A binder for this site must cover exposed hydrophobic side chains while satisfying the acidic groups and loop backbone that lie among them. The site belongs to a gamma-butyrobetaine hydroxylase-like N-terminal domain-containing protein from Candidatus Marinimicrobia, and the binder is an 85-residue miniprotein. All structures and binding effects described here are computed predictions, not experimental observations.

Target sequence: MHILDVQQFPTGLAIRWDDAKESFIEYKPLRDACPCANCSGESDIFGTKYFGIKRKKNEQSYHLVSVQKVGHYAIQLAWADKHDSGIYTYELLRQIDLSENAK

Starting design: GIIVKLLYDPEDRVVILDIRMRGRRRIERARFVDDRWIVNFIINGHRWRAVIEIDRNDRASMILTNLNSGVIYTFRNEDMEVILP

Predicted starting complex, target first:
């Protein structure tokens, strides 16, 4: 499963898939589902934070700056709060879309 | 259980580890160091290191180490879902 087109809109990300389906994912659920370790704010058993200080999200955390392809399987998203380590596989994007439509 | 998916793109020189363990999911791009692909991450307060080797036939193996406890898991190609273009 692959993405044919990705377009940024003011409130969300529009995705056209190669199976003729289309998705629209709002930025809040998209950002909140970020799978990178930096978003967890976890530390090891010695108390050392390896992925930075867990920061409270603000309005800029939900403003998408850029989308970049990572190989043939994923996109990397950069947000206005300077968070750019989130890699979203196409499968994850599909799961987020399905989860949001079930609400 | 530990569910491992490797997305390997030899043309673009990309390896993505998509791993689920202990109720968490991590998706990370590996860095290429000394002929190996390496990912570090934290799950449930422990540091983990995945060392991935991919041979000339695009078959992968992975050693997953809990750096806090020293526990090691090994994955052969058949123990993972390895996805190629």

Initially, the binder's third strand lays I27 against target P35, I87, T89 and L92, while nearby arginines pair with target E42 and E91. Its first strand and C-terminus meet target Y73. Each round modifies the parent, meaning the best design so far.

## Round 1: L84A + P85M

The C-terminal pair L84A + P85M is predicted to bind more weakly than the parent. Binder L84 originally hydrogen-bonds to target Y73 through its backbone, and P85 rests against that tyrosine. The variant cannot be placed reliably. Since alanine retains the backbone groups, losing proline's rigidity may matter, although the two effects are not separated.

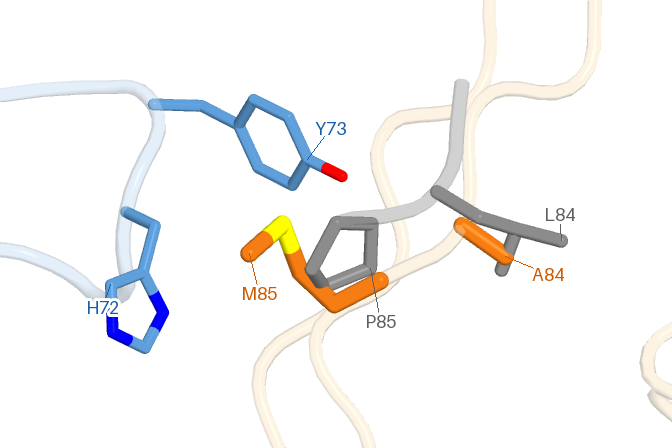
L84A + P85M near target H72 and Y73, with old side chains in gray, new ones in orange and target residues in blue. Each close-up shows one of several predicted models, with close polar atoms joined by dashes; the text counts only contacts that most of the models share.

## Round 2: I27L + E28D

In strand 3, I27L + E28D ranks lower. The parent's I27 occupies the hydrophobic patch around target I87, and its E28 hydrogen-bonds to the backbone of target A37. No dependable complex emerges afterward. Both substitutions preserve chemical character, which suggests that branching or reach matters here.

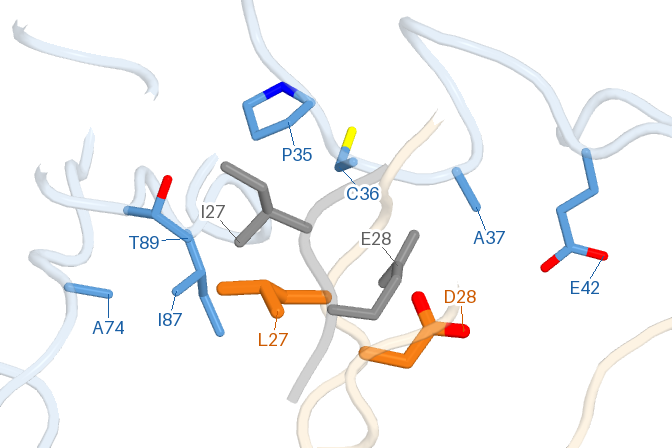
I27L + E28D among target P35, A37, I87 and T89.

## Round 3: I16V + N68Y

Predicted binding is essentially unchanged by I16V + N68Y, so the parent stays. Valine in strand 2 nearly loses the contact that isoleucine makes with target V70. The loop tyrosine keeps asparagine's contact with target I45, adds D44 and F46, and hydrogen-bonds to D44. Gain and loss may cancel, or both may be unimportant.

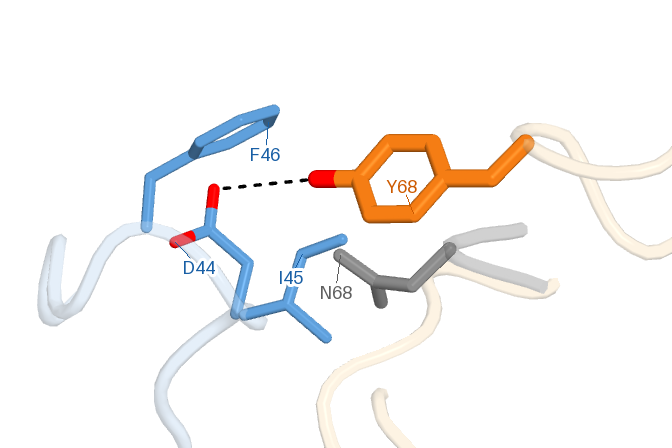
N68Y beside target D44, I45 and F46.

## Round 4: V14K + N68V

V14K + N68V is predicted to diminish binding. In the parent, V14 of strand 2 lies against target G71 and N68 against target I45; the variant's placement is uncertain. A long, charged lysine plausibly fits poorly so close to target backbone, though V68 may contribute.

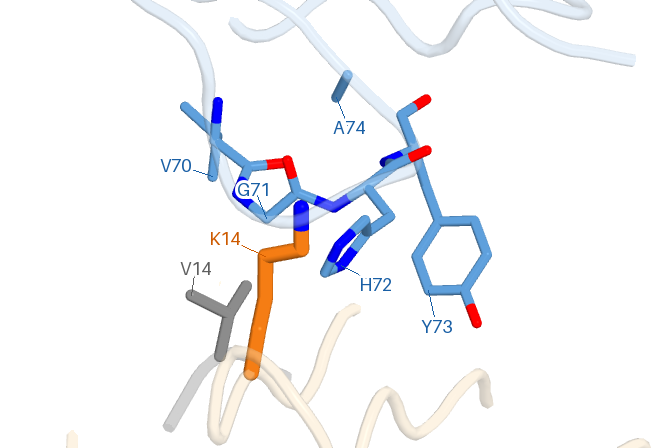
V14K, overlaid on the parent's pose, near target V70, G71 and H72.

## Round 5: R26F + N66D

R26F + N66D ranks higher and becomes the parent. Phenylalanine in strand 3 gives up arginine's salt bridge to target E42 but still touches target A37. Position 66, in strand 6, has no persistent target contact with either residue. Binder R25 and I27 gain backbone hydrogen bonds to target S40 and P35, respectively, while binder I42 and N44 lose contacts. Strand 3 may sit more snugly, but neither substitution can be credited alone.

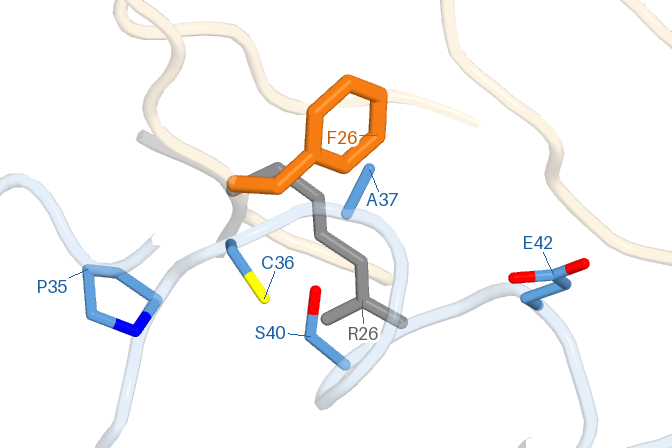
R26F beside target P35, A37, S40 and E42.

## Round 6: R25S + E28M

With R25S + E28M, the design is predicted to bind far worse. The parent's R25 forms a salt bridge with target E91 and a hydrogen bond with Q95, while its E28 touches target C36 and bonds to the A37 backbone. No reliable arrangement is found for the variant. Serine lacks arginine's charge and reach, and methionine lacks a carboxylate, so two polar anchors are probably lost.

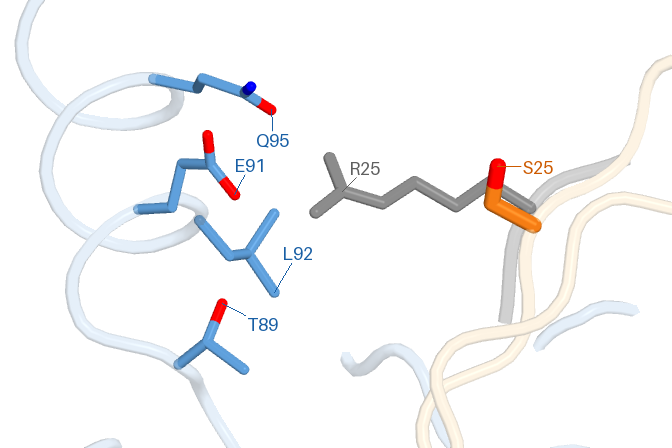
R25S facing target T89, E91, L92 and Q95.

## Round 7: R25Y + F26R

R25Y + F26R is greatly inferior by the score. It removes the charge facing target E91 and the ring against target A37, leaving the new contacts unresolved. Because the starting design accommodates R26, the loss of binder R25 is the likelier cause of the disruption.

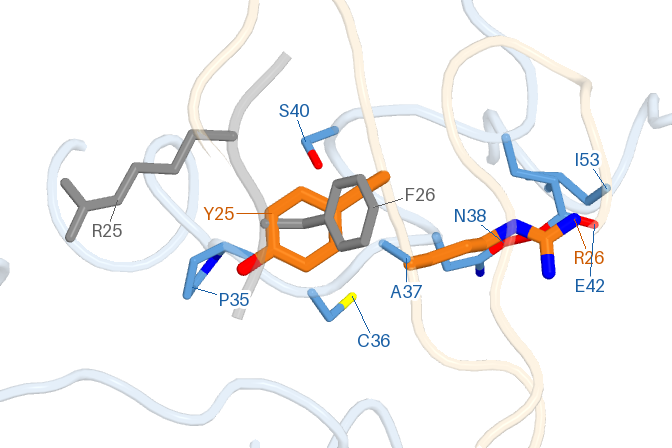
R25Y + F26R, overlaid on the parent's pose, near target A37, S40 and E42.

## Round 8: E28P + I43M

Much weaker binding is predicted for E28P + I43M. Proline cannot reproduce glutamate's hydrogen bond to target A37 and may distort strand 3. Binder I43, in strand 4, only grazes target G41 beforehand, and methionine's role is unclear because the variant has no trustworthy pose.

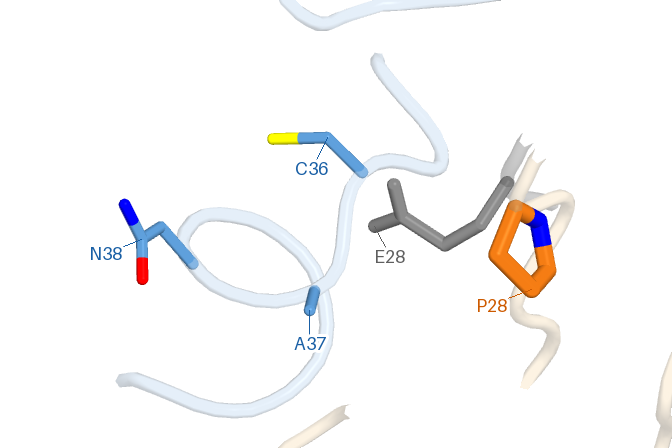
E28P beside target C36, A37 and N38.

## Round 9: N44S + I83S

N44S + I83S ranks about level with the parent and is not retained. Binder loop position 44 loses its backbone hydrogen bond to target G41. In strand 8, position 83 goes from packing and backbone bonding with target Y73 to a marginal touch. These contacts appear dispensable in this parent.

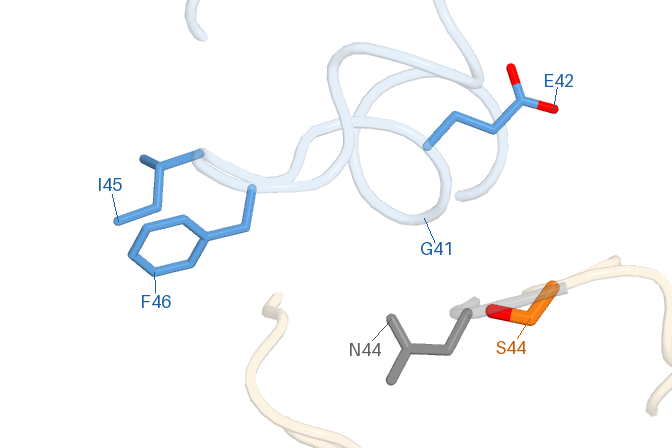
N44S near target G41, E42, I45 and F46.

## Round 10: L7Q + I43R

L7Q + I43R is predicted to diminish binding sharply. Glutamine puts a polar amide where L7, in strand 1, meets the ring of target Y73, and arginine brings bulk and charge near target G41. Either could explain why the variant finds no convincing placement.

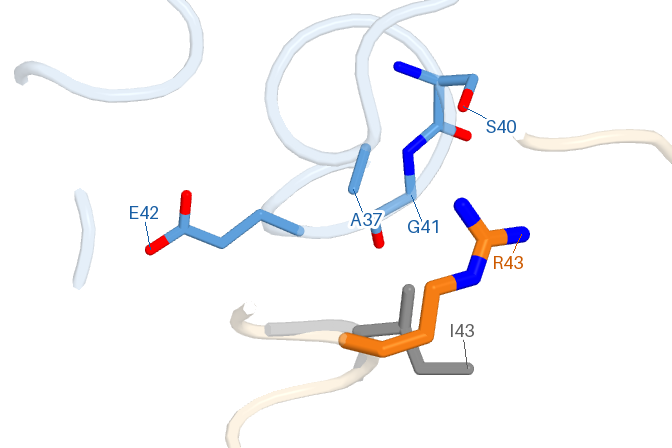
I43R, overlaid on the parent's pose, near target A37, S40, G41 and E42.

## Round 11: F26I + L84I

The combination F26I + L84I ranks lower. Position 26 still touches target A37, and the backbone at 84 still bonds to target Y73, so direct contacts do not explain the result. Elsewhere, binder R24, R29 and F41 lose packing while G45 and P85 gain contacts, suggesting a less favorable seating.

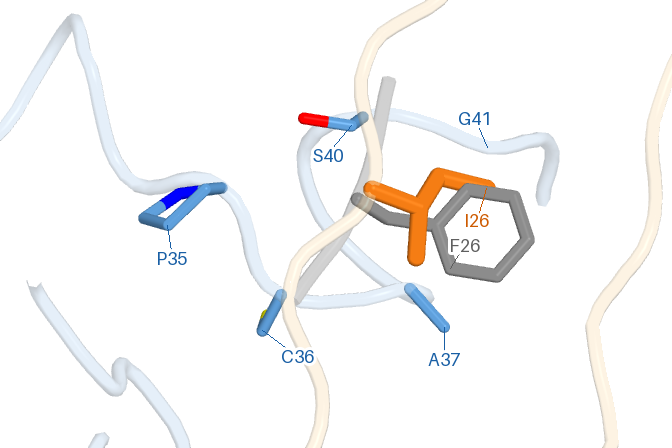
F26I beside target P35, C36 and A37.

## Round 12: F41Y + I63T

F41Y + I63T is predicted to bind more tightly and is carried forward. Tyrosine in strand 4 rests on target A37 just as phenylalanine does, and position 63 in strand 6 has no lasting target contact before or after. Both substitutions add a hydroxyl, but the contacts leave the gain unexplained.

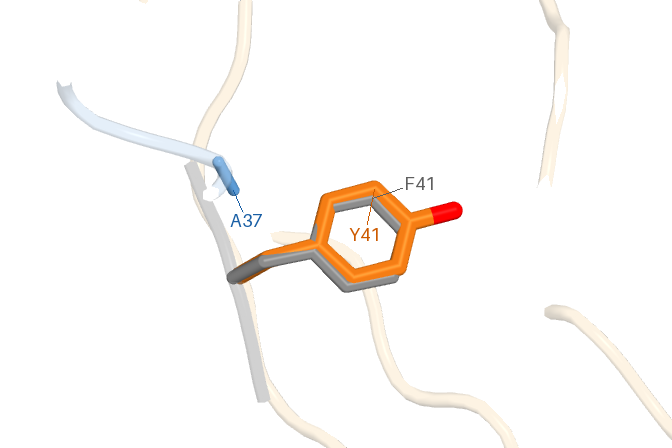
F41Y beside target A37.

## Round 13: D12Q + I83F

By the score, D12Q + I83F is inferior. The loop glutamine preserves aspartate's contact with target G71, whereas F83 largely loses isoleucine's hold on target Y73. Binder Y8 and D9 also lose contacts with that tyrosine. Since serine is tolerated at 83, added bulk may be the difficulty, though an effect of D12Q remains possible.

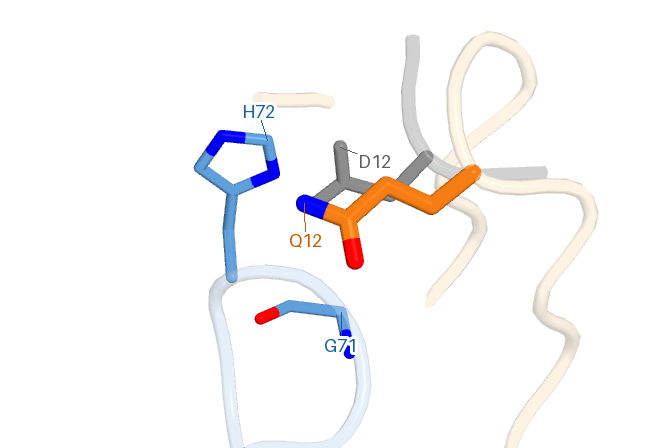
D12Q beside target G71 and H72.

## Round 14: L7E + L84G

L7E + L84G ranks far lower. A carboxylate replaces the leucine against target Y73, and flexible glycine replaces a residue that by now only brushes it. The resulting geometry is uncertain, but the cost of burying a charge against an aromatic ring is a plausible cause.

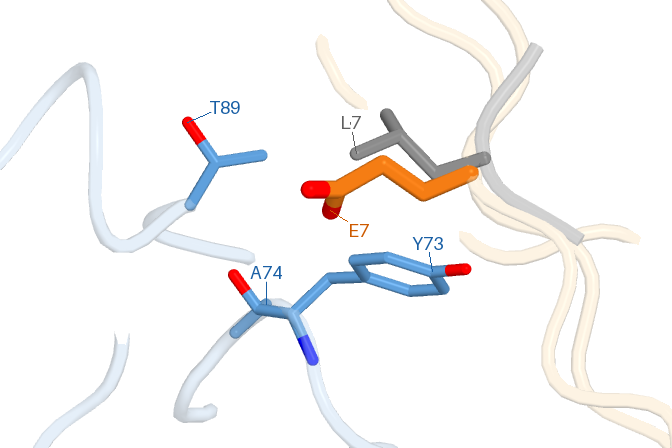
L7E, overlaid on the parent's pose, near target Y73, A74 and T89.

## Round 15: L7V + P85N

The variant L7V + P85N is predicted to bind much more weakly. Valine still touches target Y73, while position 85 leaves that ring to pack and hydrogen-bond with target H72. Binder Y8 loses its backbone bond to Y73, and D9 its packing on both target rings. The new bond apparently cannot offset a looser fit around the tyrosine.

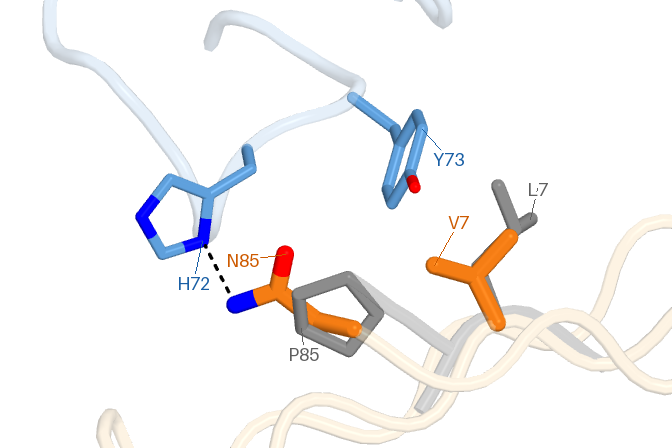
L7V + P85N near target H72 and Y73, with the parent overlaid on the variant's pose.

## Round 16: M21F + R29G

M21F + R29G is predicted to boost binding greatly and is adopted. In strand 2, methionine has no stable target contact, whereas phenylalanine lies against target D44 and I45. Binder I2 and I19 also reach target I45, and I2 meets F46. Glycine in strand 3 surrenders most of arginine's packing on target V70 and I87. Broader hydrophobic coverage of the loop may drive the gain, although removing arginine could be what permits it.

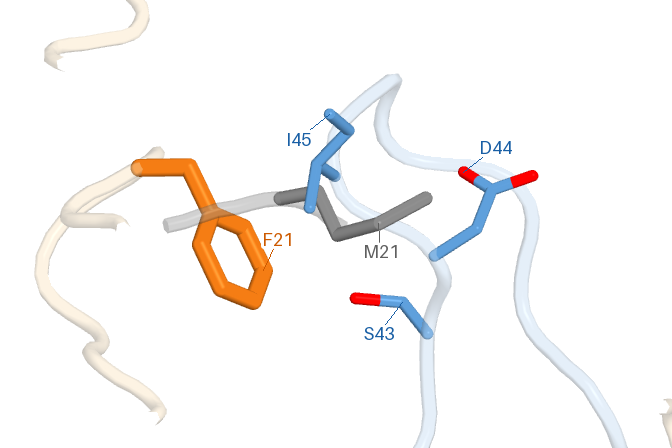
M21F near target S43, D44 and I45, with the parent overlaid on the variant's pose.

## The resulting interface

The best design carries M21F + R26F + R29G + F41Y + I63T + N66D. It ranks far higher than the starting design, and its interface is predicted with confidence.

Final sequence: GIIVKLLYDPEDRVVILDIRFRGRRFIEGARFVDDRWIVNYIINGHRWRAVIEIDRNDRASMTLTDLNSGVIYTFRNEDMEVILP

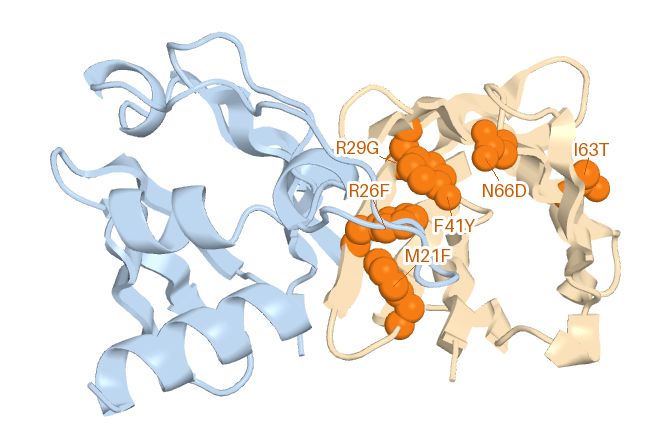
The final complex, with the target in pale blue, the binder in pale orange and side chains that differ from the start as orange spheres.

Because substitutions come in pairs, preferences at single positions remain inferences. The predictions favor hydrophobic coverage of three regions. Binder L7 and P85 hold target Y73. Binder I27 covers target P35, I87 and T89, with aromatic residues at 26 and 41 over nearby target A37. Binder F21, helped by I2, I19, W48 and L64, covers the target loop from D44 to F46. Two long polar side chains complement this packing: binder R25 paired with target E91, and binder E28 bonded to the backbone of target A37.

The predictions disfavor polar or smaller residues at binder position 7, lysine at 14, phenylalanine at 83, and the tested replacements of R25, F26, I27, E28 and P85. They favor keeping those anchors while extending nonpolar contact onto target I45 and F46, with an aromatic side chain at binder position 21 accompanied by glycine at 29.